Swaps in a minibinder against CcmA

The target is the integral membrane protein CcmA, involved in cell shape determination, from Gammaproteobacteria.

Target sequence: MFGKKEKKTAFAAGGTTLISKSTEIVGDVHFSGTLMIEGHIKGNVYAQDADNAQARVLESGKVEGEIRVPSLVINGTVTGNVYSSKHIELASKTVINGNVHYALIEIVKGAQVNGSLVYTTKQDVLKPKKVTPSTPVQSNPSSLANDAVPSKV

Starting binder sequence: SPYRPLEQLPDGSFVLRNEESSFRISVDEDGYLVVEVFDDDGELVEEERLPPRFVLVTDENGDIVFKLQ

Predicted starting complex, target first:
């Protein structure tokens, strides 16, 4: 799709990457947008967009290494430490062997964490935020407003 | 009770039984841990605010233990 019709899509504009159930990756994964993991990653998972990236470890998914993303949903197995700057959800079939660094964490009944839950400090909250691509509307009458008399017909 | 997930132990720590409830943990602007507990219908049934001295670890049963530093 060469012209994106959608505007103000601050996340998922990088698309969705699926690591399928039969796929094994040895090495680090750097991604933007949404990463869905059904397969096995032997390495670390790093989001390139500190504000808008999401990773999802699905029920069959396994990660052996650390995960560093702003938003994360886990329903599979992670062996290593997890770092999220915004939001983590651990669904019912989650097994994490390692520590979880969170700003906000939701834990569904049945999820297992074998490690510590460590709050991300206020200093991490002070990290520079990514500027969204949308700019504020200008205060001057827009070109549409200037065209409003003739274009409103 | 089914929605008393934070049980204080004799050493002053707390245990949150993950197998019985869903919950959310965050930290407010004063650095306090806010623990929200949800029933099976997703309704908030309890909210606790704990001082910032706690470190959260898990035990062998998968329960979350809030230990004093």
């Amino acid at each position: 799709m060469f012209g994106k019709k959608e505007k103000k899509t601050a996340f998922a504009a990088g698309g969705t990457t699926l690591i399928s159930k039969s796929t094994e990756i040895v090495g680090d994964v750097h991604f933007s947008g949404t990463l869905m993991i059904e397969g096995h990653i032997k390495g670390n998972v790093y989001a390139q967009d500190a504000d808008n990236a999401q990773a999802r470890v699905l029920e069959s998914g396994k990660v052996e290494g650390e995960i560093r993303v702003p938003s994360l949903v886990i329903n599979g197995t992670v062996t290593g430490n997890v770092y999220s700057s915004k939001h983590i959800e651990l669904a019912s079939k989650t097994v994490i062997n390692g520590n979880v660094h969170y700003a906000l964490i939701e834990i569904v009944k049945g999820a297992q964490v074998n490690g510590s839950l460590v709050y991300t400090t206020k200093q991490d909250v002070l990290k520079p935020k990514k500027v969204t691509p949308s700019t504020p509307v200008q205060s001057n009458p827009s070109s549409l407003a200037n065209d409003a008399v003739p274009s409103k017909v | 009770s089914p929605y008393r997930p934070l049980e204080q132990l004799p050493d002053g720590s707390f245990v949150l039984r993950n197998e019985e409830s869903s919950f959310r943990i965050s930290v407010d602007e004063d650095g306090y841990l806010v623990v929200e507990v949800f029933d099976d219908d997703g309704e908030l049934v309890e909210e606790e605010r704990l001082p910032p001295r706690f470190v959260l670890v898990t035990d062998e049963n998968g329960d979350i233990v809030f230990k004093l530093q």

Every structure and every change in binding described here is a computed prediction, not a measurement.

The first design makes the binder swaps V27Y/T58Q. V27 rests against target Y119, while T58 touches target V113 and hydrogen-bonds to the backbone there and at G115. By the model, binding is about as likely as before, and the starting binder remains the parent sequence. The binder now sits differently: Y27 reaches target I107, V108 and K109, and Q58 meets target Y102, I105 and Y119. The longer side chains seem to trade one arrangement for a comparable one.

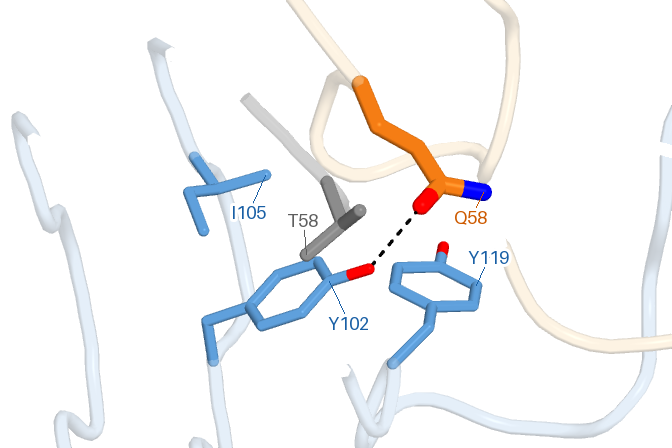
T58Q near target Y102, I105 and Y119, with the old binder laid onto the new pose, the old side chain gray, the new one orange and target residues blue. Each close-up shows one of several predicted models, with close polar atoms joined by dashes; some don't hold up in repeat predictions, and the text doesn't count them.

Next is E20Y/F23V. E20, in a loop, only grazes target K109; F23, on strand 3, lies against target I107 and pairs with its backbone. The model finds this design more likely to bind, and it becomes the parent sequence. Y20 packs against target K109, plausibly laying its ring along the lysine's hydrocarbon stem, and V23 keeps the backbone pairing. Binder S21 gains a backbone hydrogen bond with target K109, and binder I64 reaches target I107. Hydrogen bonds from binder N18 and S22 disappear, as does the salt bridge from binder R24 to target E106. Neither swap can take the credit alone.

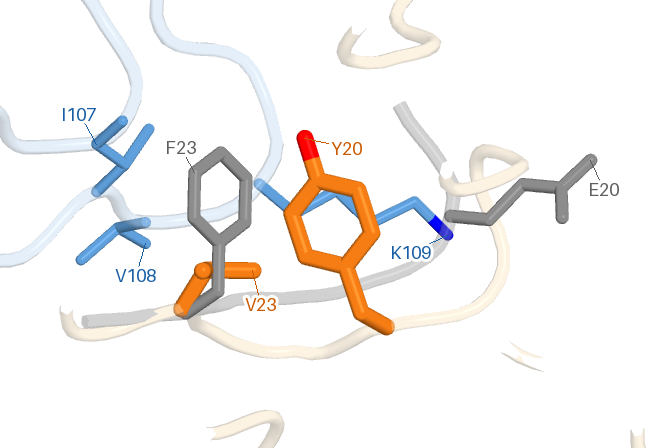
F23V and E20Y beside target I107, V108 and K109.

S22G/V55R changes a strand 3 serine that touches target V108 and a strand 6 valine that skims target S116 and L117. Predicted binding becomes less likely. R55 reaches target S116 and the salt bridge to target E106 returns, but G22 makes almost no contact and binder Y20 leaves target K109. Glycine has no side chain and favors strands poorly, so it may loosen this edge.

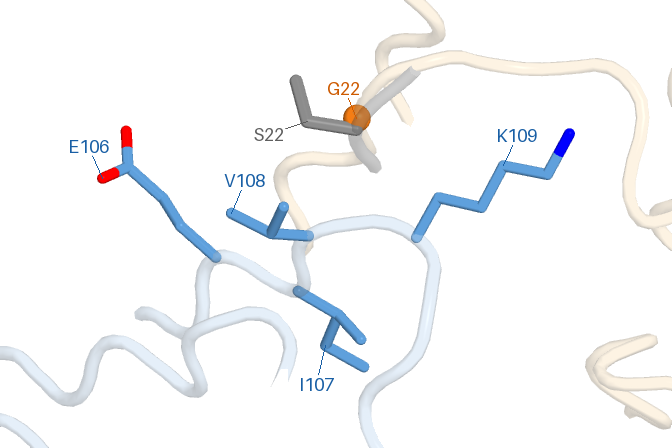
S22G with target E106, I107, V108 and K109.

Y20E/V23Y replaces the tyrosine lying on target K109 and the valine paired with target I107. This design is less likely to bind, by the model. Y23 both pairs with and packs against target I107, but E20 hardly reaches target K109. The surrounding contacts revert to the starting pattern, with the polar links of binder N18, S22 and R24 restored and the new contacts of S21 and I64 gone. Those polar links apparently do not make up for what is lost.

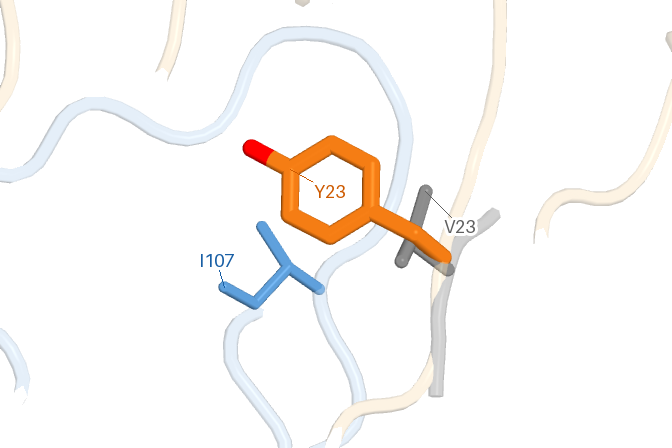
V23Y next to target I107.

In Y20E/S21A/V23Y, the same two swaps are joined by one at S21, whose backbone bonds to target K109. Again the model rates binding less likely than for the parent sequence. The pose shifts, E20 and A21 only brush target K109, and Y23 has just its backbone bond. Salt bridges form from binder R24 to target E106 and from binder D40 to target K109, but such pairs compete with water and may be worth little here.

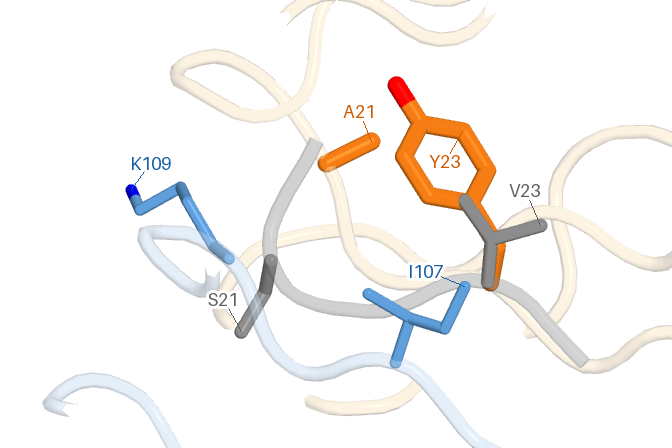
V23Y and S21A near target I107 and K109, with the old binder laid onto the new pose.

N18K/I64R alters a loop asparagine touching target K109 and a strand 7 isoleucine touching target I107. Binding is far less likely in the prediction, which gives no reliable pose. A plausible cause is the charged arginine replacing a hydrophobic partner of target I107, though K18 could also repel target K109.

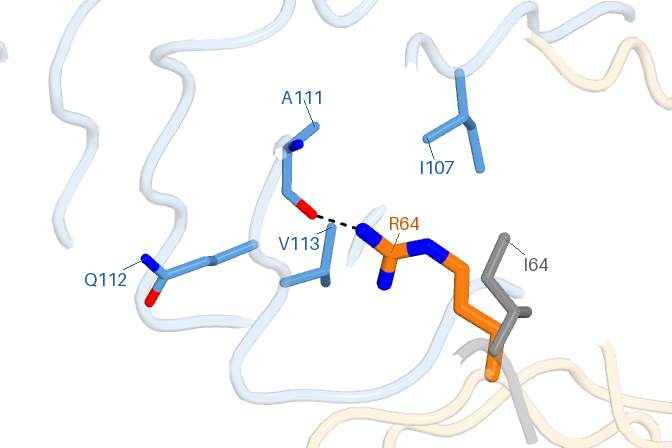
I64R with target I107, A111, Q112 and V113.

The next design is N18W/R24L, where N18 contacts target K109 and R24, on strand 3, lies against target L104. It comes out less likely to bind, by the model. W18 covers target V108 and K109 and adds a hydrogen bond, while L24 touches target L104 and E106. Binder Y20, however, loses its hold on target K109. The tryptophan may compete with it for that surface, and leucine cannot complement the charge of target E106.

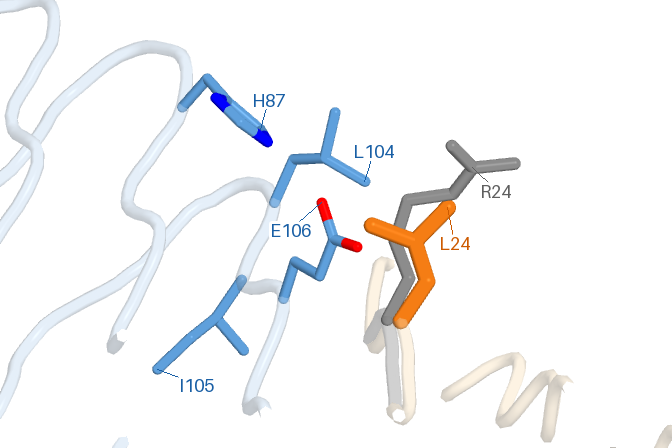
R24L among target H87, L104, I105 and E106, with the old binder laid onto the new pose.

N18I/R24P/V57R changes those same neighbors of target K109 and L104, plus V57, which lightly touches target G115 through L117. The model makes this design far less likely to bind and cannot place it with confidence. Proline is a reasonable suspect, since it lacks a backbone amide hydrogen and here falls between two binder residues that pair with the target strand. The other swaps may contribute too.

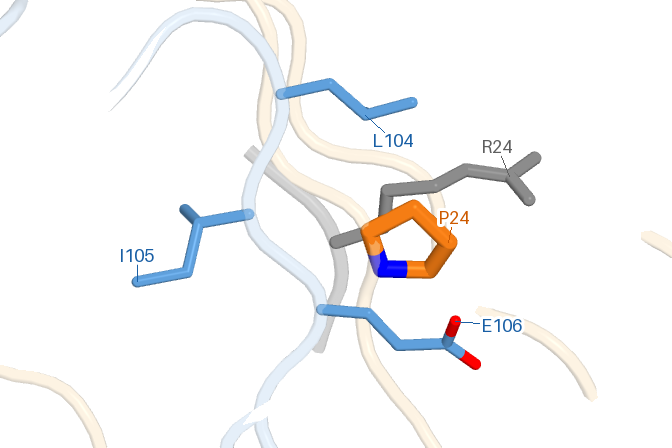
R24P opposite target L104, I105 and E106.

Y20M/V27I exchanges the ring on target K109 and the valine on target Y119 for other hydrophobic residues. The computed chance of binding falls sharply, and no dependable pose emerges. Methionine lacks the flat face of tyrosine, and isoleucine adds bulk where room may be limited, but there are no contacts to test either idea.

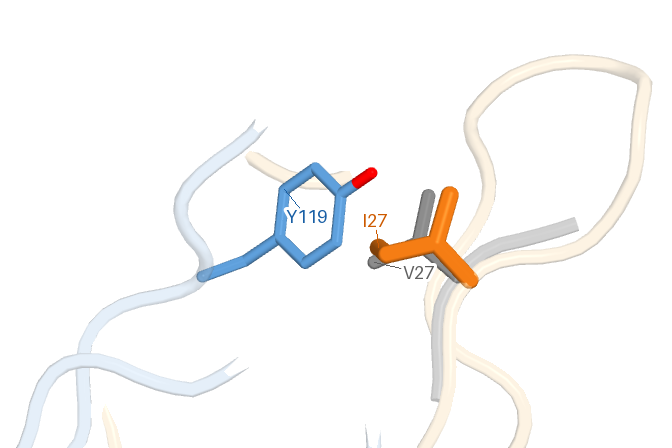
V27I beside target Y119.

With V27L/T58N, the residues replaced are the valine against target Y119 and the strand 6 threonine bonded to the backbone of target V113. The design is far less likely to bind, by the model, and its placement is uncertain. Both swaps remove beta-branched side chains, which favor strands, and asparagine may not reproduce the geometry of the threonine's hydrogen bond.

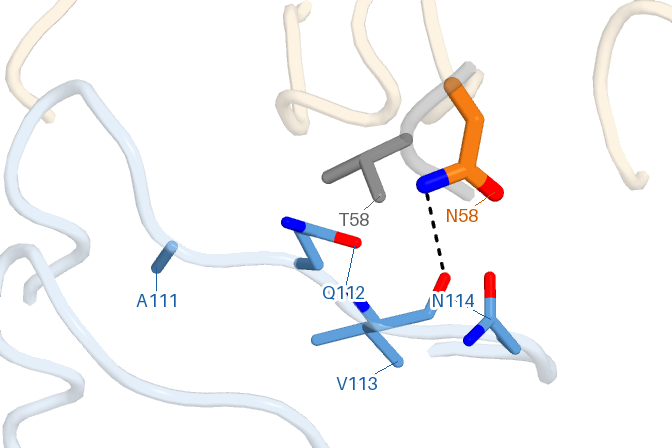
T58N near target A111, Q112, V113 and N114.

N18S/S26V/V27M/L56R changes residues that touch target K109, L104, Y119 and L117, respectively; L56 also pairs with the backbone of target L117. The prediction is that binding is far less likely, with no trustworthy pose. Putting arginine against a hydrophobic target leucine could be costly, although its effect cannot be separated from the other three.

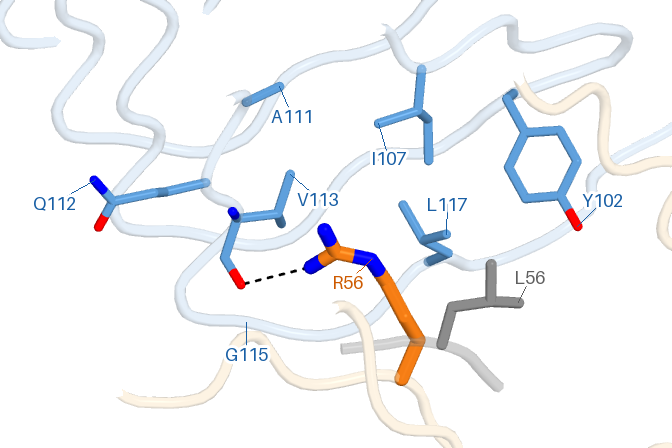
L56R with surrounding target residues, including Y102, I107, V113 and L117.

In N18R/E19D/L33H, N18 touches target K109, its loop neighbor E19 has no lasting contact, and L33 on strand 4 grazes target Y102 and Y119. By the model this design is more likely to bind, so all three swaps enter the parent sequence. R18 and D19 make no steady contact, and H33 remains at the fringe of the same two tyrosines. The contacts do not explain the gain.

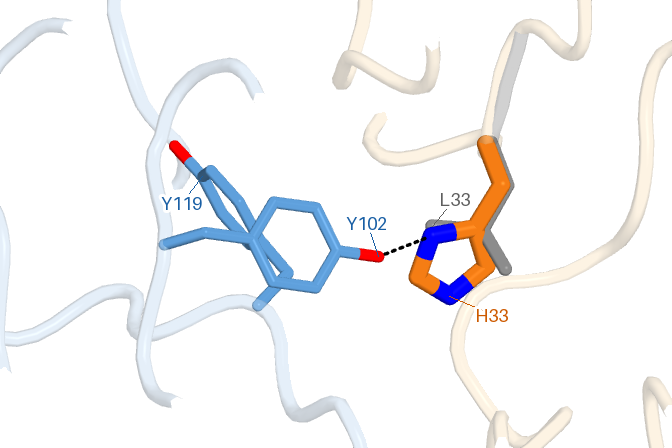
L33H near target Y102 and Y119, with the old binder laid onto the new pose.

V23L/D28Y/H33L/V57Y follows. In the current parent sequence, V23 pairs with and packs against target I107, V57 touches target S116, D28 skims target V153, and H33 skims target Y102 and Y119. Modelled binding is far less likely, and the binder has no well-defined position. Losing two strand-favoring valines for larger residues may disturb the fit, and undoing L33H may also matter.

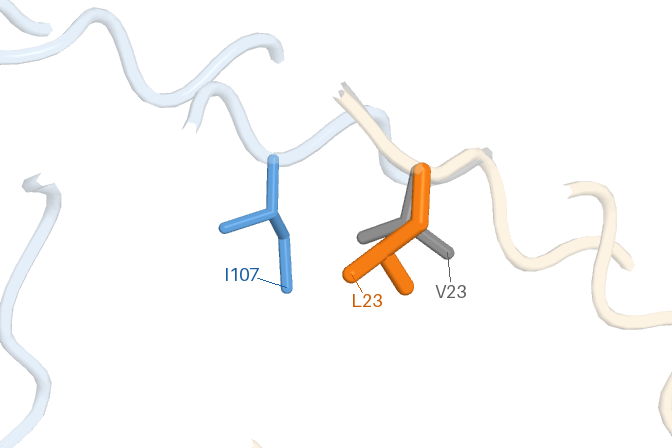
V23L next to target I107.

R17Y/G31E involves a loop arginine that just reaches target K109 and a strand 4 glycine with no stable target contact. The model judges it far less likely to bind. Neither new residue holds a contact with the target, so the interface offers no explanation. Glycine can adopt backbone angles that glutamate cannot easily match, so the cost may lie in the binder's own fold.

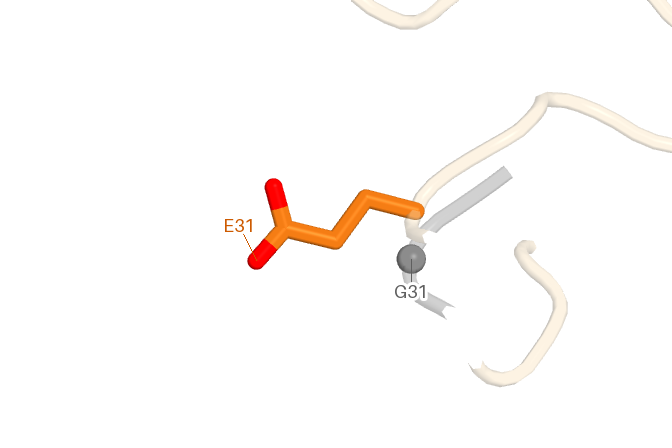
G31E, with no target residue close enough to be drawn.

Then comes V27P/V37I/V57E/G62N. V27 lies on target Y119, V37 has no steady target contact, V57 touches target S116, and G62 on strand 7 grazes target A111. This design is more likely to bind, by the model, and becomes the parent sequence. P27 keeps the contact with target Y119, and N62 now packs against target Q112. I37 stays off the interface, E57 only brushes target L117, and binder I25 loses target Y102. The added contact at N62 may help, as may a compact proline ring against a tyrosine, but no swap is isolated.

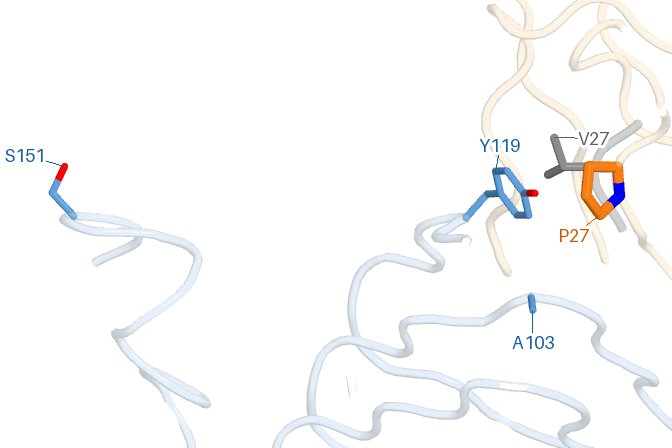
V27P with target A103, Y119 and S151.

Y20E/V23Y/F54Y/N62G replaces the partners of target K109, I107 and Q112, along with F54, which has no lasting target contact. The result is far less likely to bind in the model. E20 and G62 scarcely touch the target, Y23 keeps only its backbone bond, Y54 stays out of contact, and binder S21 loses its bond to target K109. Binder R18 picks up target G110 and Q112, apparently too little to offset the lost packing.

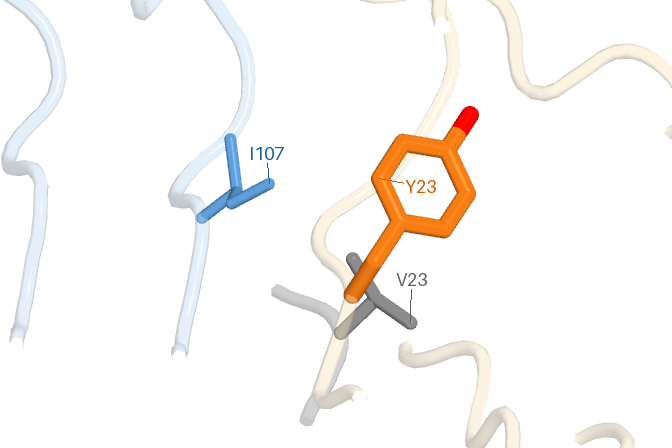
V23Y beside target I107.

Y20E/S21A changes two residues that hold target K109, one through its ring and one through its backbone. By the model, binding is far less likely. Both new residues barely reach that lysine, and binder I64 leaves target I107. Binder S22 and D40 form polar links to target K109 and binder I25 regains target Y102, without rescuing the design. Because V23 is retained, the loss points to binder positions 20 and 21 themselves.

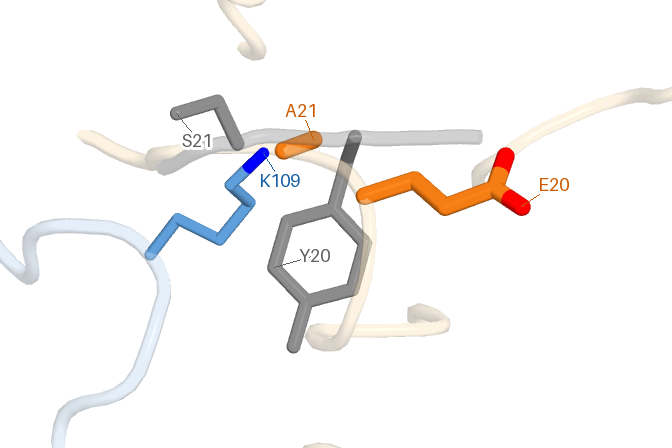
S21A and Y20E near target K109, with the old binder laid onto the new pose.

The best design overall comes from V27P/V37I/V57E/G62N and also carries E20Y/F23V and N18R/E19D/L33H. By the model it is far more likely to bind than the starting binder, and its interface is predicted with confidence.

Final binder sequence: SPYRPLEQLPDGSFVLRRDYSSVRISPDEDGYHVVEIFDDDGELVEEERLPPRFVLETDENNDIVFKLQ

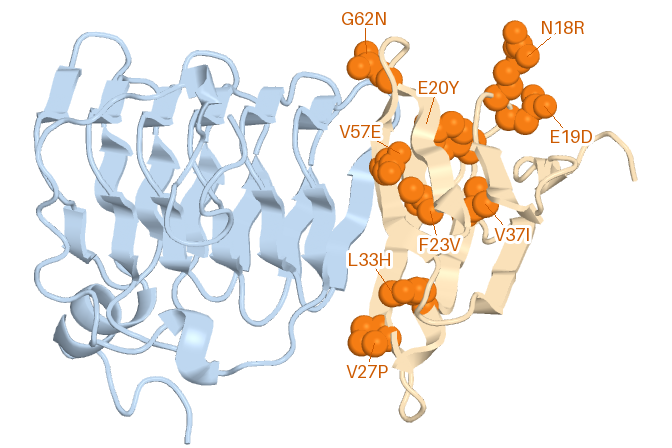
The whole final complex, with the target pale blue, the binder pale orange and the side chains that differ from the start as orange spheres.

The predictions favor a binder that lays strand 3 along the target's strand, with the backbones of binder S21, V23 and I25 bonded to target K109, I107 and I105. Side chains fill in around this pairing: hydrophobic V23 and I25 meet the two target isoleucines, small S22 meets target V108, S26 meets target L104, and long R24 spans target L104 and E106. At one end, the model prefers tyrosine at binder position 20 against target K109. Every design that restores glutamate there fares worse despite the complementary charge, though always alongside other swaps. At the other end, a compact proline or valine at binder position 27 suits target Y119.

Beyond that strand, the favored binder keeps hydrophobic L56 and I64 against target L117 and I107, T58 bonded to the backbone of target V113, and polar N62 against target Q112. Since all swaps come in groups, the cautions are inferences. The predictions disfavor designs with glycine at binder position 22, proline at 24, arginine at 56 or 64, or glutamate in place of G31, and show no gain from designs that enlarge 23 or 27. They also disfavor gaining salt bridges at the expense of the tyrosine packing and backbone pairing at target K109.